A tyrosine in the middle of a beta strand marks this site on an aminoglycoside phosphotransferase domain-containing protein from leotiomyceta. The binder is a 77-residue minibinder. All structures and effects on binding described here are a prediction model's estimates, and none has been measured.

Target: MEGKEPVYIYVMDRIHGISYLDFILAHNSRISENSGTFSSWRRILLTDIARFFALPWNAPQTVTHPYRDGLHHQYEKELGLLLTSLPPRFCRFIQESLDSLLVILSLPMVLLHKDFGVCNIMVNETSFNLTGVIDWAEAEIAPFGLNLHSLQRFISKFHLERGWIRYNDYFILEEIFWTTFRNEAGELDDETIRVVKLARGMGLLLSCGFTSRLANEPVPAPIQDDENGAYNMLVWMGY

Starting binder: MRRATVEKFGETWVIEGEPEDLDDAAAIEAALRALADRLGADPADWQVSVHRGKELPVPSRAPGILAEVEREFDIEF

Structure prediction before any mutation:
Amino acid sequence: MEGKEPVYIYVMDRIHGISYLDFILAHNSRISENSGTFSSWRRILLTDIARFFALPWNAPQTVTHPYRDGLHHQYEKELGLLLTSLPPRFCRFIQESLDSLLVILSLPMVLLHKDFGVCNIMVNETSFNLTGVIDWAEAEIAPFGLNLHSLQRFISKFHLERGWIRYNDYFILEEIFWTTFRNEAGELDDETIRVVKLARGMGLLLSCGFTSRLANEPVPAPIQDDENGAYNMLVWMGY
Amino acid sequence: MRRATVEKFGETWVIEGEPEDLDDAAAIEAALRALADRLGADPADWQVSVHRGKELPVPSRAPGILAEVEREFDIEF
């Protein structure tokens, strides 16, 4: 093909508020992160995030059989690369994802935000309610749950020397998320939630186990416990 | 003169252009200003996402990408 790829510009109304990161930075020197005040804020936010994740669950997208087969092939190939490339402590998680690939692909195909992080979550600067999610440039249609690993960034903090450390209300926040999600998504059985959690683990591996996917073909990257703790999330989370 | 097609999907405007027409940040800004002028809107009230290649579904509070196209026109910039 002589031509180059077309360019699409998506224009939406500005989402009001400040980023999650800016909210944390505005308050963390004055209010302890494990205080009742921050716990109350995190409960509000996790409730809103669960409602946000229920939206795509309730809006499944139709995909062609070749599209689904393409994802199957892609995931199998990439998990295989990770199995030979990541430290041995990840092998059982990678193998579990490979063994579960067909059941993960049976989940609803949905629009996923693939950059769900502290800079792209907007909140009300007073109430901490979610006001919206920005920067959809990496969005894709894929099995529900592949981006759920990003929730860990909102129920844990980064510590320079020790990596990601859970807040004291971590398990309460997890319960709030799943309870709220189940309420918003309708009656979901335990098997469905189990498969969603398998998809969450696979999504973490596929996201954190590779170099940037933007400009170049991604290749496996070492996940290291370095001084910044950037990639110890897999170990800490215990998938 | 550069050109692009504009469609609206629910709450989202989508500008589609050829790579030679939307090849850098200045071209993208010019297209956004052309759209803002057409709509009588202020680009400061917008958030913008740029994607090259396959058109992707856009987010929506309703069942997302299923919103109908309500407007279609071309802009020059």

That tyrosine is target Y10. At the start, binder strands pair with its strand on both sides, one through W13, I15 and G17, the other through Q47, S49 and H51. Each step edits the parent, the best design so far.

## Step 1: I65→T

Binder I65, in a loop, only grazes target Q61. With threonine, the design comes out ahead in the prediction and becomes the parent. T65 still grazes Q61, but neighboring binder L66 now packs against it. A smaller, more polar side chain may let the loop settle closer.

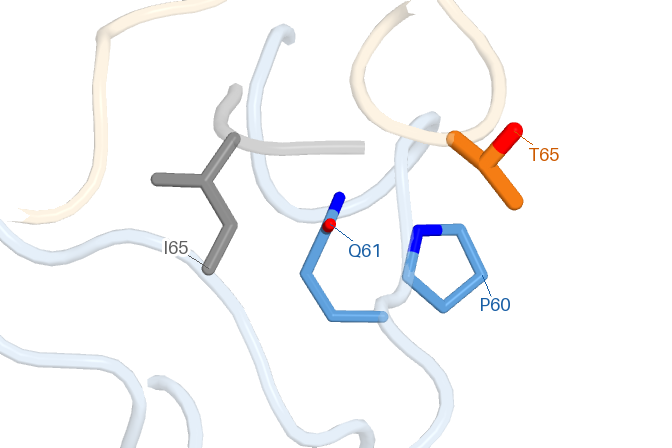
I65→T near target P60 and Q61, with the old side chain gray, the new one orange and target residues blue. Only one of the repeated predictions is pictured each time, with dashes for its possible hydrogen bonds; the text follows the consensus of the predictions, so the two can differ.

## Step 2: F77→W

The binder's last residue, F77, has no steady target contact. Tryptophan is predicted to destabilize the complex greatly. W77 finds no steady partner either, and the binder shifts, gaining hydrogen bonds from S60 to target Q61 but losing G17's pairing with target V7. The larger ring may act indirectly, through the binder's own packing.

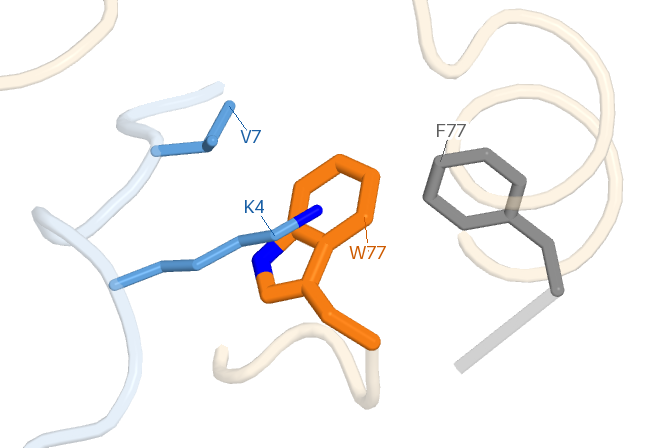
F77→W with target K4 and V7, the old binder laid onto the new pose.

## Step 3: R61→V

Binder loop residue R61 also lacks a lasting contact with the target. The valine variant falls far behind in the prediction. V61 gains no partner, and the pose moves, costing binder G17 its bond to target V7 and binder L66 its packing on target Q61. Valine's branched side chain may restrict the loop.

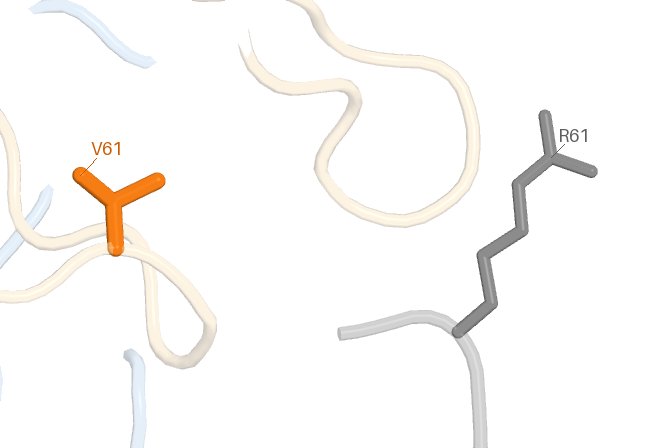
R61→V, the old binder laid onto the new pose, with no target residue close enough to draw.

## Step 4: D45→T

Binder D45, in a loop, shares a backbone hydrogen bond with target R14. This edit comes out behind in the prediction. T45 keeps that bond, and binder E16 adds one to target Y8, so the contacts do not explain the setback.

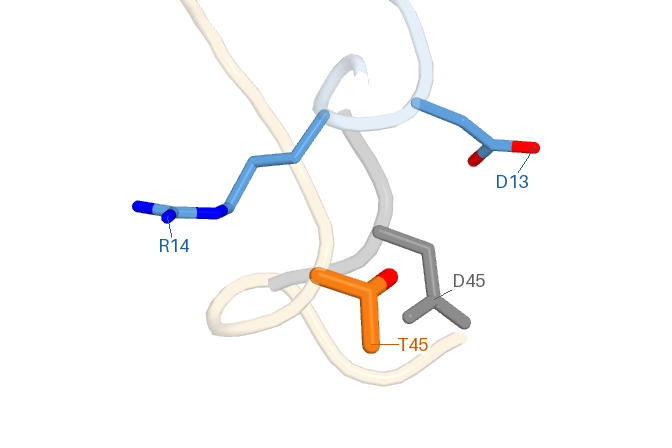
D45→T beside target D13 and R14.

## Step 5: P19→Y

In the binder's first helix, P19 rests on target K4 and E5. A large destabilization is predicted with tyrosine. Y19 makes no steady contact, the pose shifts, and binder W13 and I15 lose their pairing with target V11 and I9. Proline's rigidity may help position the preceding strand.

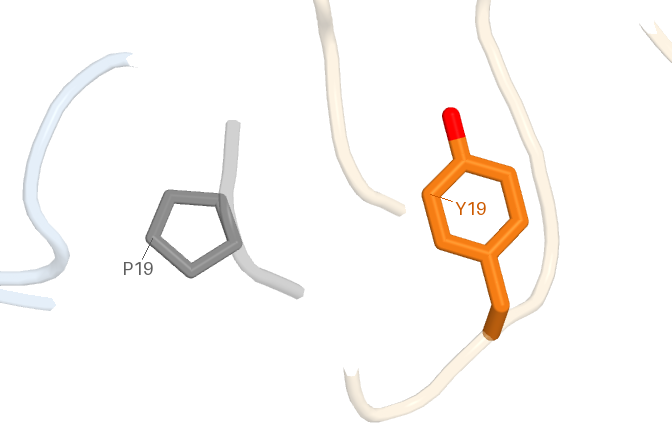
P19→Y, the old binder laid onto the new pose, with no target residue close enough to draw.

## Step 6: Q47→K

From the binder's third strand, Q47 bonds to the backbone of target M12 and packs on M12, R14 and I15. Lysine puts the design far behind in the prediction. The model finds no reliable placement for it, perhaps because a positive charge sits poorly beside target R14.

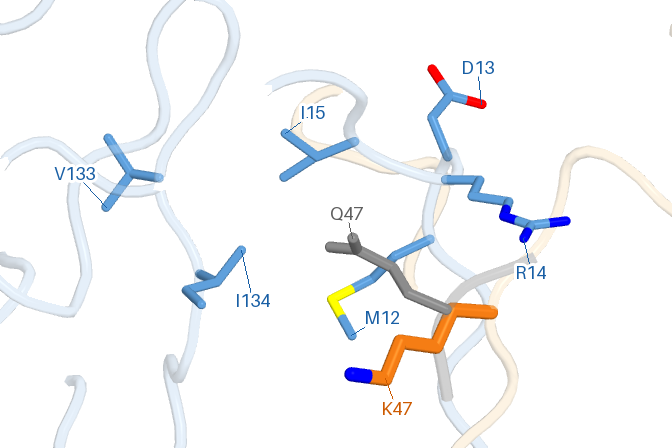
Q47→K near target M12, R14 and I15.

## Step 7: E11→D

Binder E11, on the second strand, just brushes target V11. Shortening it is predicted to destabilize the complex severely. D11 brushes target V11 and M12, and binder V14 gains packing on target Y8. These contacts offer no explanation, though aspartate generally suits strands less well than glutamate.

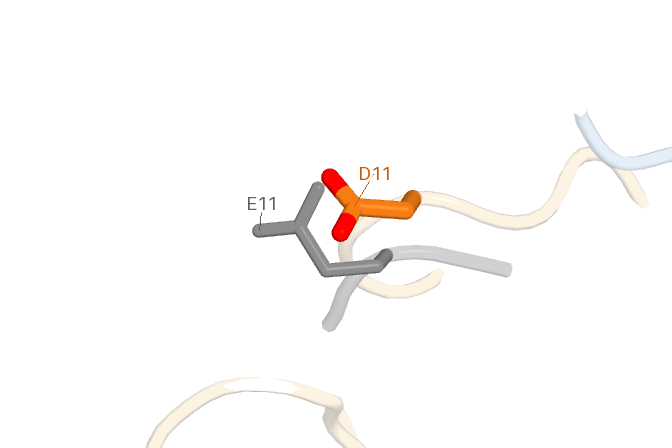
E11→D, with no target residue close enough to draw.

## Step 8: I15→T

Binder I15, on the second strand, both pairs with target I9 and packs against it. Threonine comes out far behind in the prediction. T15 keeps both contacts, but the binder shifts and its L22 loses target I9. This greasy patch probably prefers isoleucine's full nonpolar bulk.

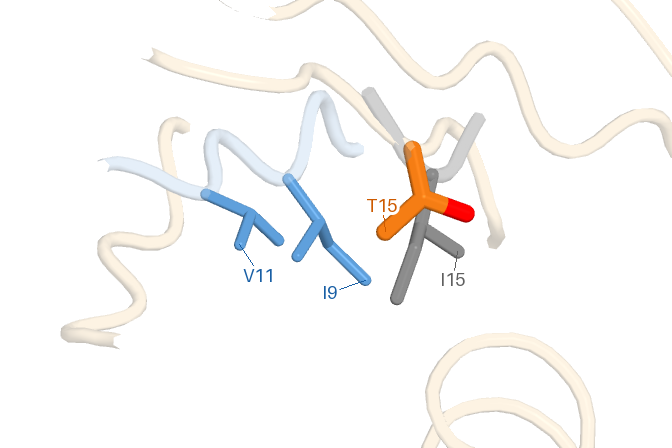
I15→T beside target I9 and V11.

## Step 9: I15→V, L22→I, L32→I and Q47→E

Binder I15 and helical L22 pack on target I9, L22 also covers target V7, and helical L32 lightly touches target I9 and V11. Binder Q47 lies against target M12, R14 and I15. Together the edits are predicted to be strongly destabilizing. No dependable pose emerges. Reshaping the packing around target I9 or adding a charge could be responsible, but the effects cannot be separated.

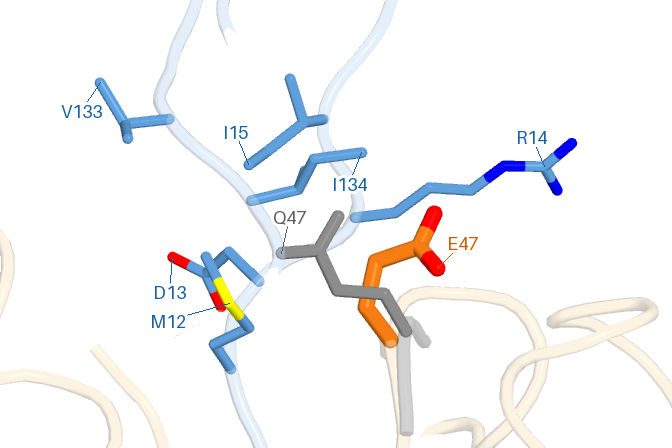
Q47→E near target M12, R14 and I15.

## Step 10: W46→Q, P57→T, R61→V and F77→W

On the binder's third strand, W46 packs on target V11, while loop residue P57 lies on target L111, A139 and I141. Binder R61 and F77 have no steady partners. The combination is predicted to stabilize the complex and becomes the parent.

The pose changes. Q46 still packs on target V11, and T57 packs on target L111, E140 and I141 while hydrogen bonding to the A139 backbone, which proline cannot do. V61 reaches target A59, and W77 covers target V7. Binder W13 and I15 give up their strand pairing, while binder M1 and R3 meet target D135 and I134.

No single edit can take the credit. V61 and W77 each fell far behind alone, so their value seems to depend on the rearranged interface.

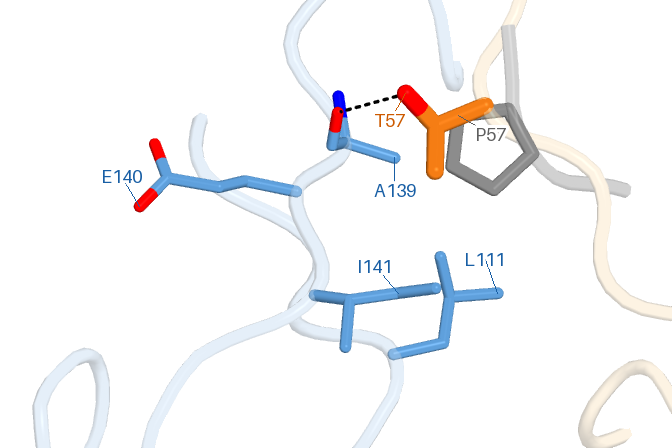
P57→T among target L111, A139, E140 and I141.

## Step 11: D45→T

In the new parent, binder D45 still bonds backbone to backbone with target R14. This time threonine comes out ahead in the prediction and is carried forward. The bond persists, binder T65 gains packing on target F52, L55 and P56, and binder L56 loses target A137. The contrast with step 4 suggests an indirect benefit, specific to this pose.

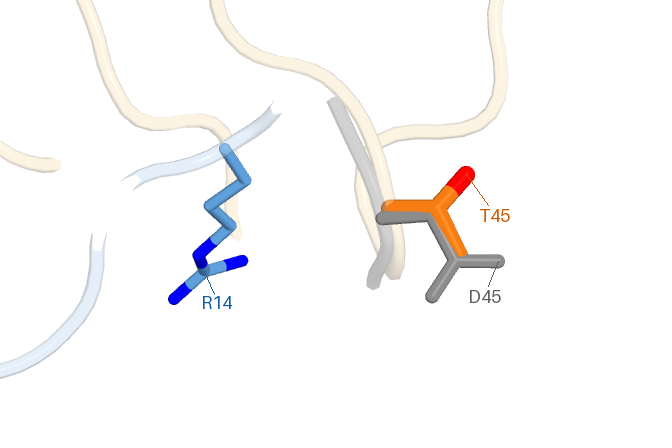
D45→T beside target R14.

## Step 12: V48→R

Binder V48, on the third strand, makes only glancing contact with target I9 and Y10. Arginine is predicted to destabilize the complex sharply. The variant has no trustworthy pose. A long, charged side chain probably fits badly where valine supports the paired strand.

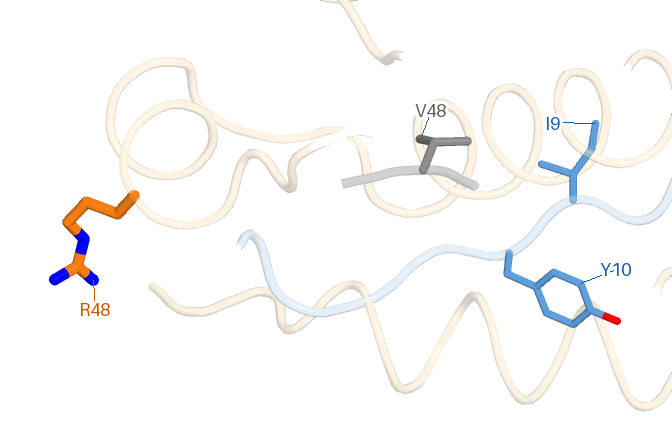
V48→R near target I9 and Y10, the variant laid onto the parent's pose.

## Step 13: E16→Y

From the binder's second strand, E16 now hydrogen bonds to the backbone of target D135. The prediction leaves the tyrosine variant far behind. Its placement is uncertain, and a bulky ring may be unable to reproduce the carboxylate's bond.

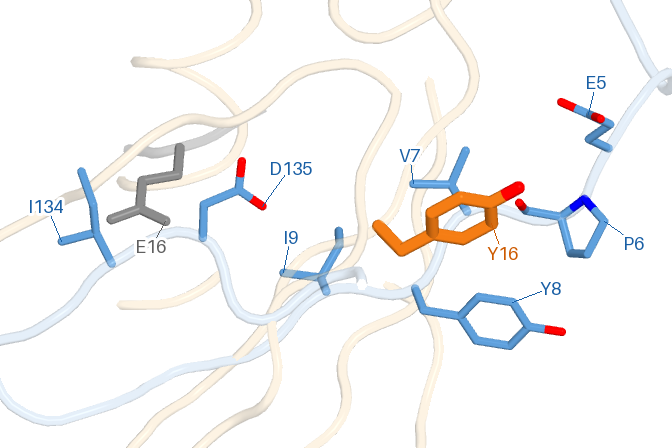
E16→Y near target Y8, I134 and D135, the variant laid onto the parent's pose.

## Step 14: Q46→W

Binder Q46 packs on target V11. Restoring the original tryptophan is predicted to be highly destabilizing. The model no longer settles on a pose. This isolates one edit from step 10 and suggests that the new arrangement needs the slimmer glutamine, although the old one accommodated tryptophan.

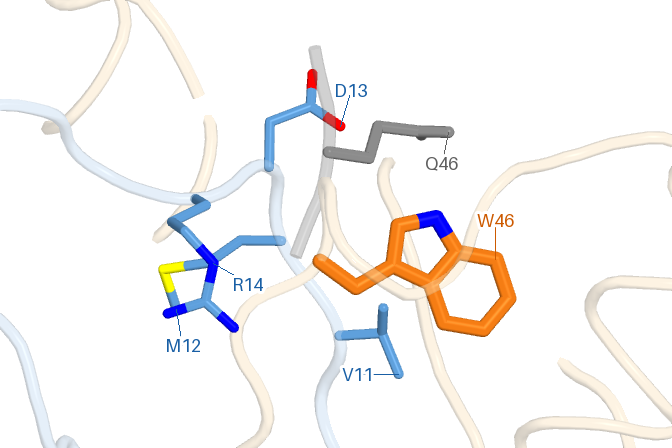
Q46→W near target V11, M12 and R14.

## Step 15: A31→S

Binder A31, in the second helix, sits at the fringe of target I9. With serine, the design drops far behind in the prediction. S31 touches I9 just as lightly, so contacts do not account for this. A hydroxyl may weaken the helix or suit its nonpolar surroundings poorly.

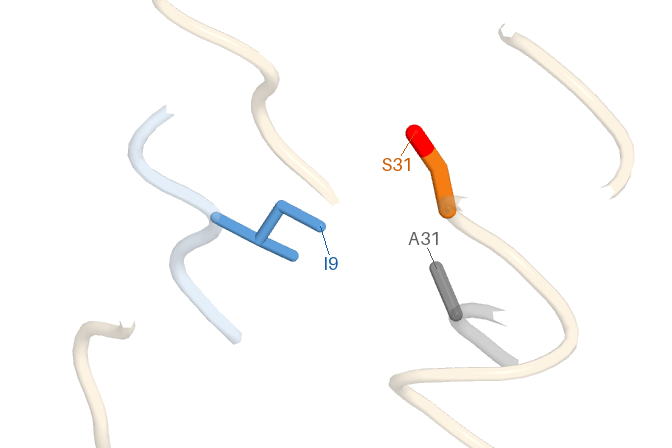
A31→S beside target I9.

## Step 16: A31→K, R52→H, T57→W and T65→V

Binder A31 skims target I9, and R52, on the third strand, packs on target E5 and V7. In the binder's long loop, T57 contacts target L111, A139 and I141, and T65 lies on target F52, L55, P56 and W136. This set comes out far behind in the prediction. No convincing pose remains. Losing the T57 hydroxyl or placing lysine near target I9 might contribute, but neither is tested alone.

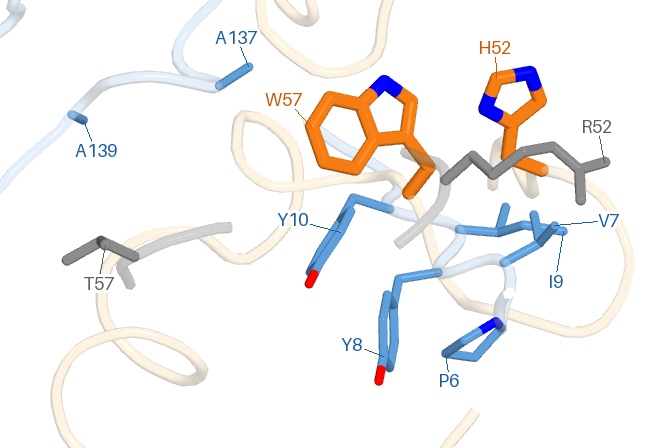
T57→W and R52→H near target V7, Y10 and A139, the variant laid onto the parent's pose.

## What this target wants

The best design is the one from step 11, carrying D45→T, W46→Q, P57→T, R61→V, I65→T and F77→W. It comes out far ahead of the start in the prediction, with a confidently modelled interface.

Final binder: MRRATVEKFGETWVIEGEPEDLDDAAAIEAALRALADRLGADPATQQVSVHRGKELTVPSVAPGTLAEVEREFDIEW

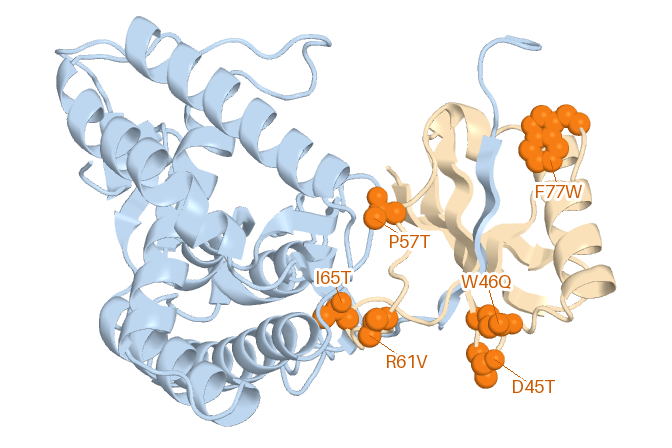
The final complex, with the target pale blue, the binder pale orange and side chains that differ from the start as orange spheres.

The predictions favor backbone pairing on both sides of the target's Y10 strand. Binder Q47, S49, H51 and G53 bond to target M12, Y10, Y8 and P6. On the other side, binder E70 and E72 now pair with target V11 and I9, the partners first held by binder W13 and I15.

Nonpolar side chains cover the target's hydrophobic residues: binder L35, I75 and W77 on I9, binder L56 and V69 on Y10, and binder L66 on L111 and W136. Compact threonines suit binder positions 45, 57 and 65 in this pose, with T57 bonding to the target backbone. Binder E16 and Q47 also supply polar side chains for backbone hydrogen bonds, and glutamine is favored at 46.

The predictions argue against positive charge at binder positions 47 and 48, large rings at 16 and 46 in the final pose, and replacing A31 with a polar residue. Residues with little target contact can still matter greatly, and an edit disfavored in one pose may be favored in another.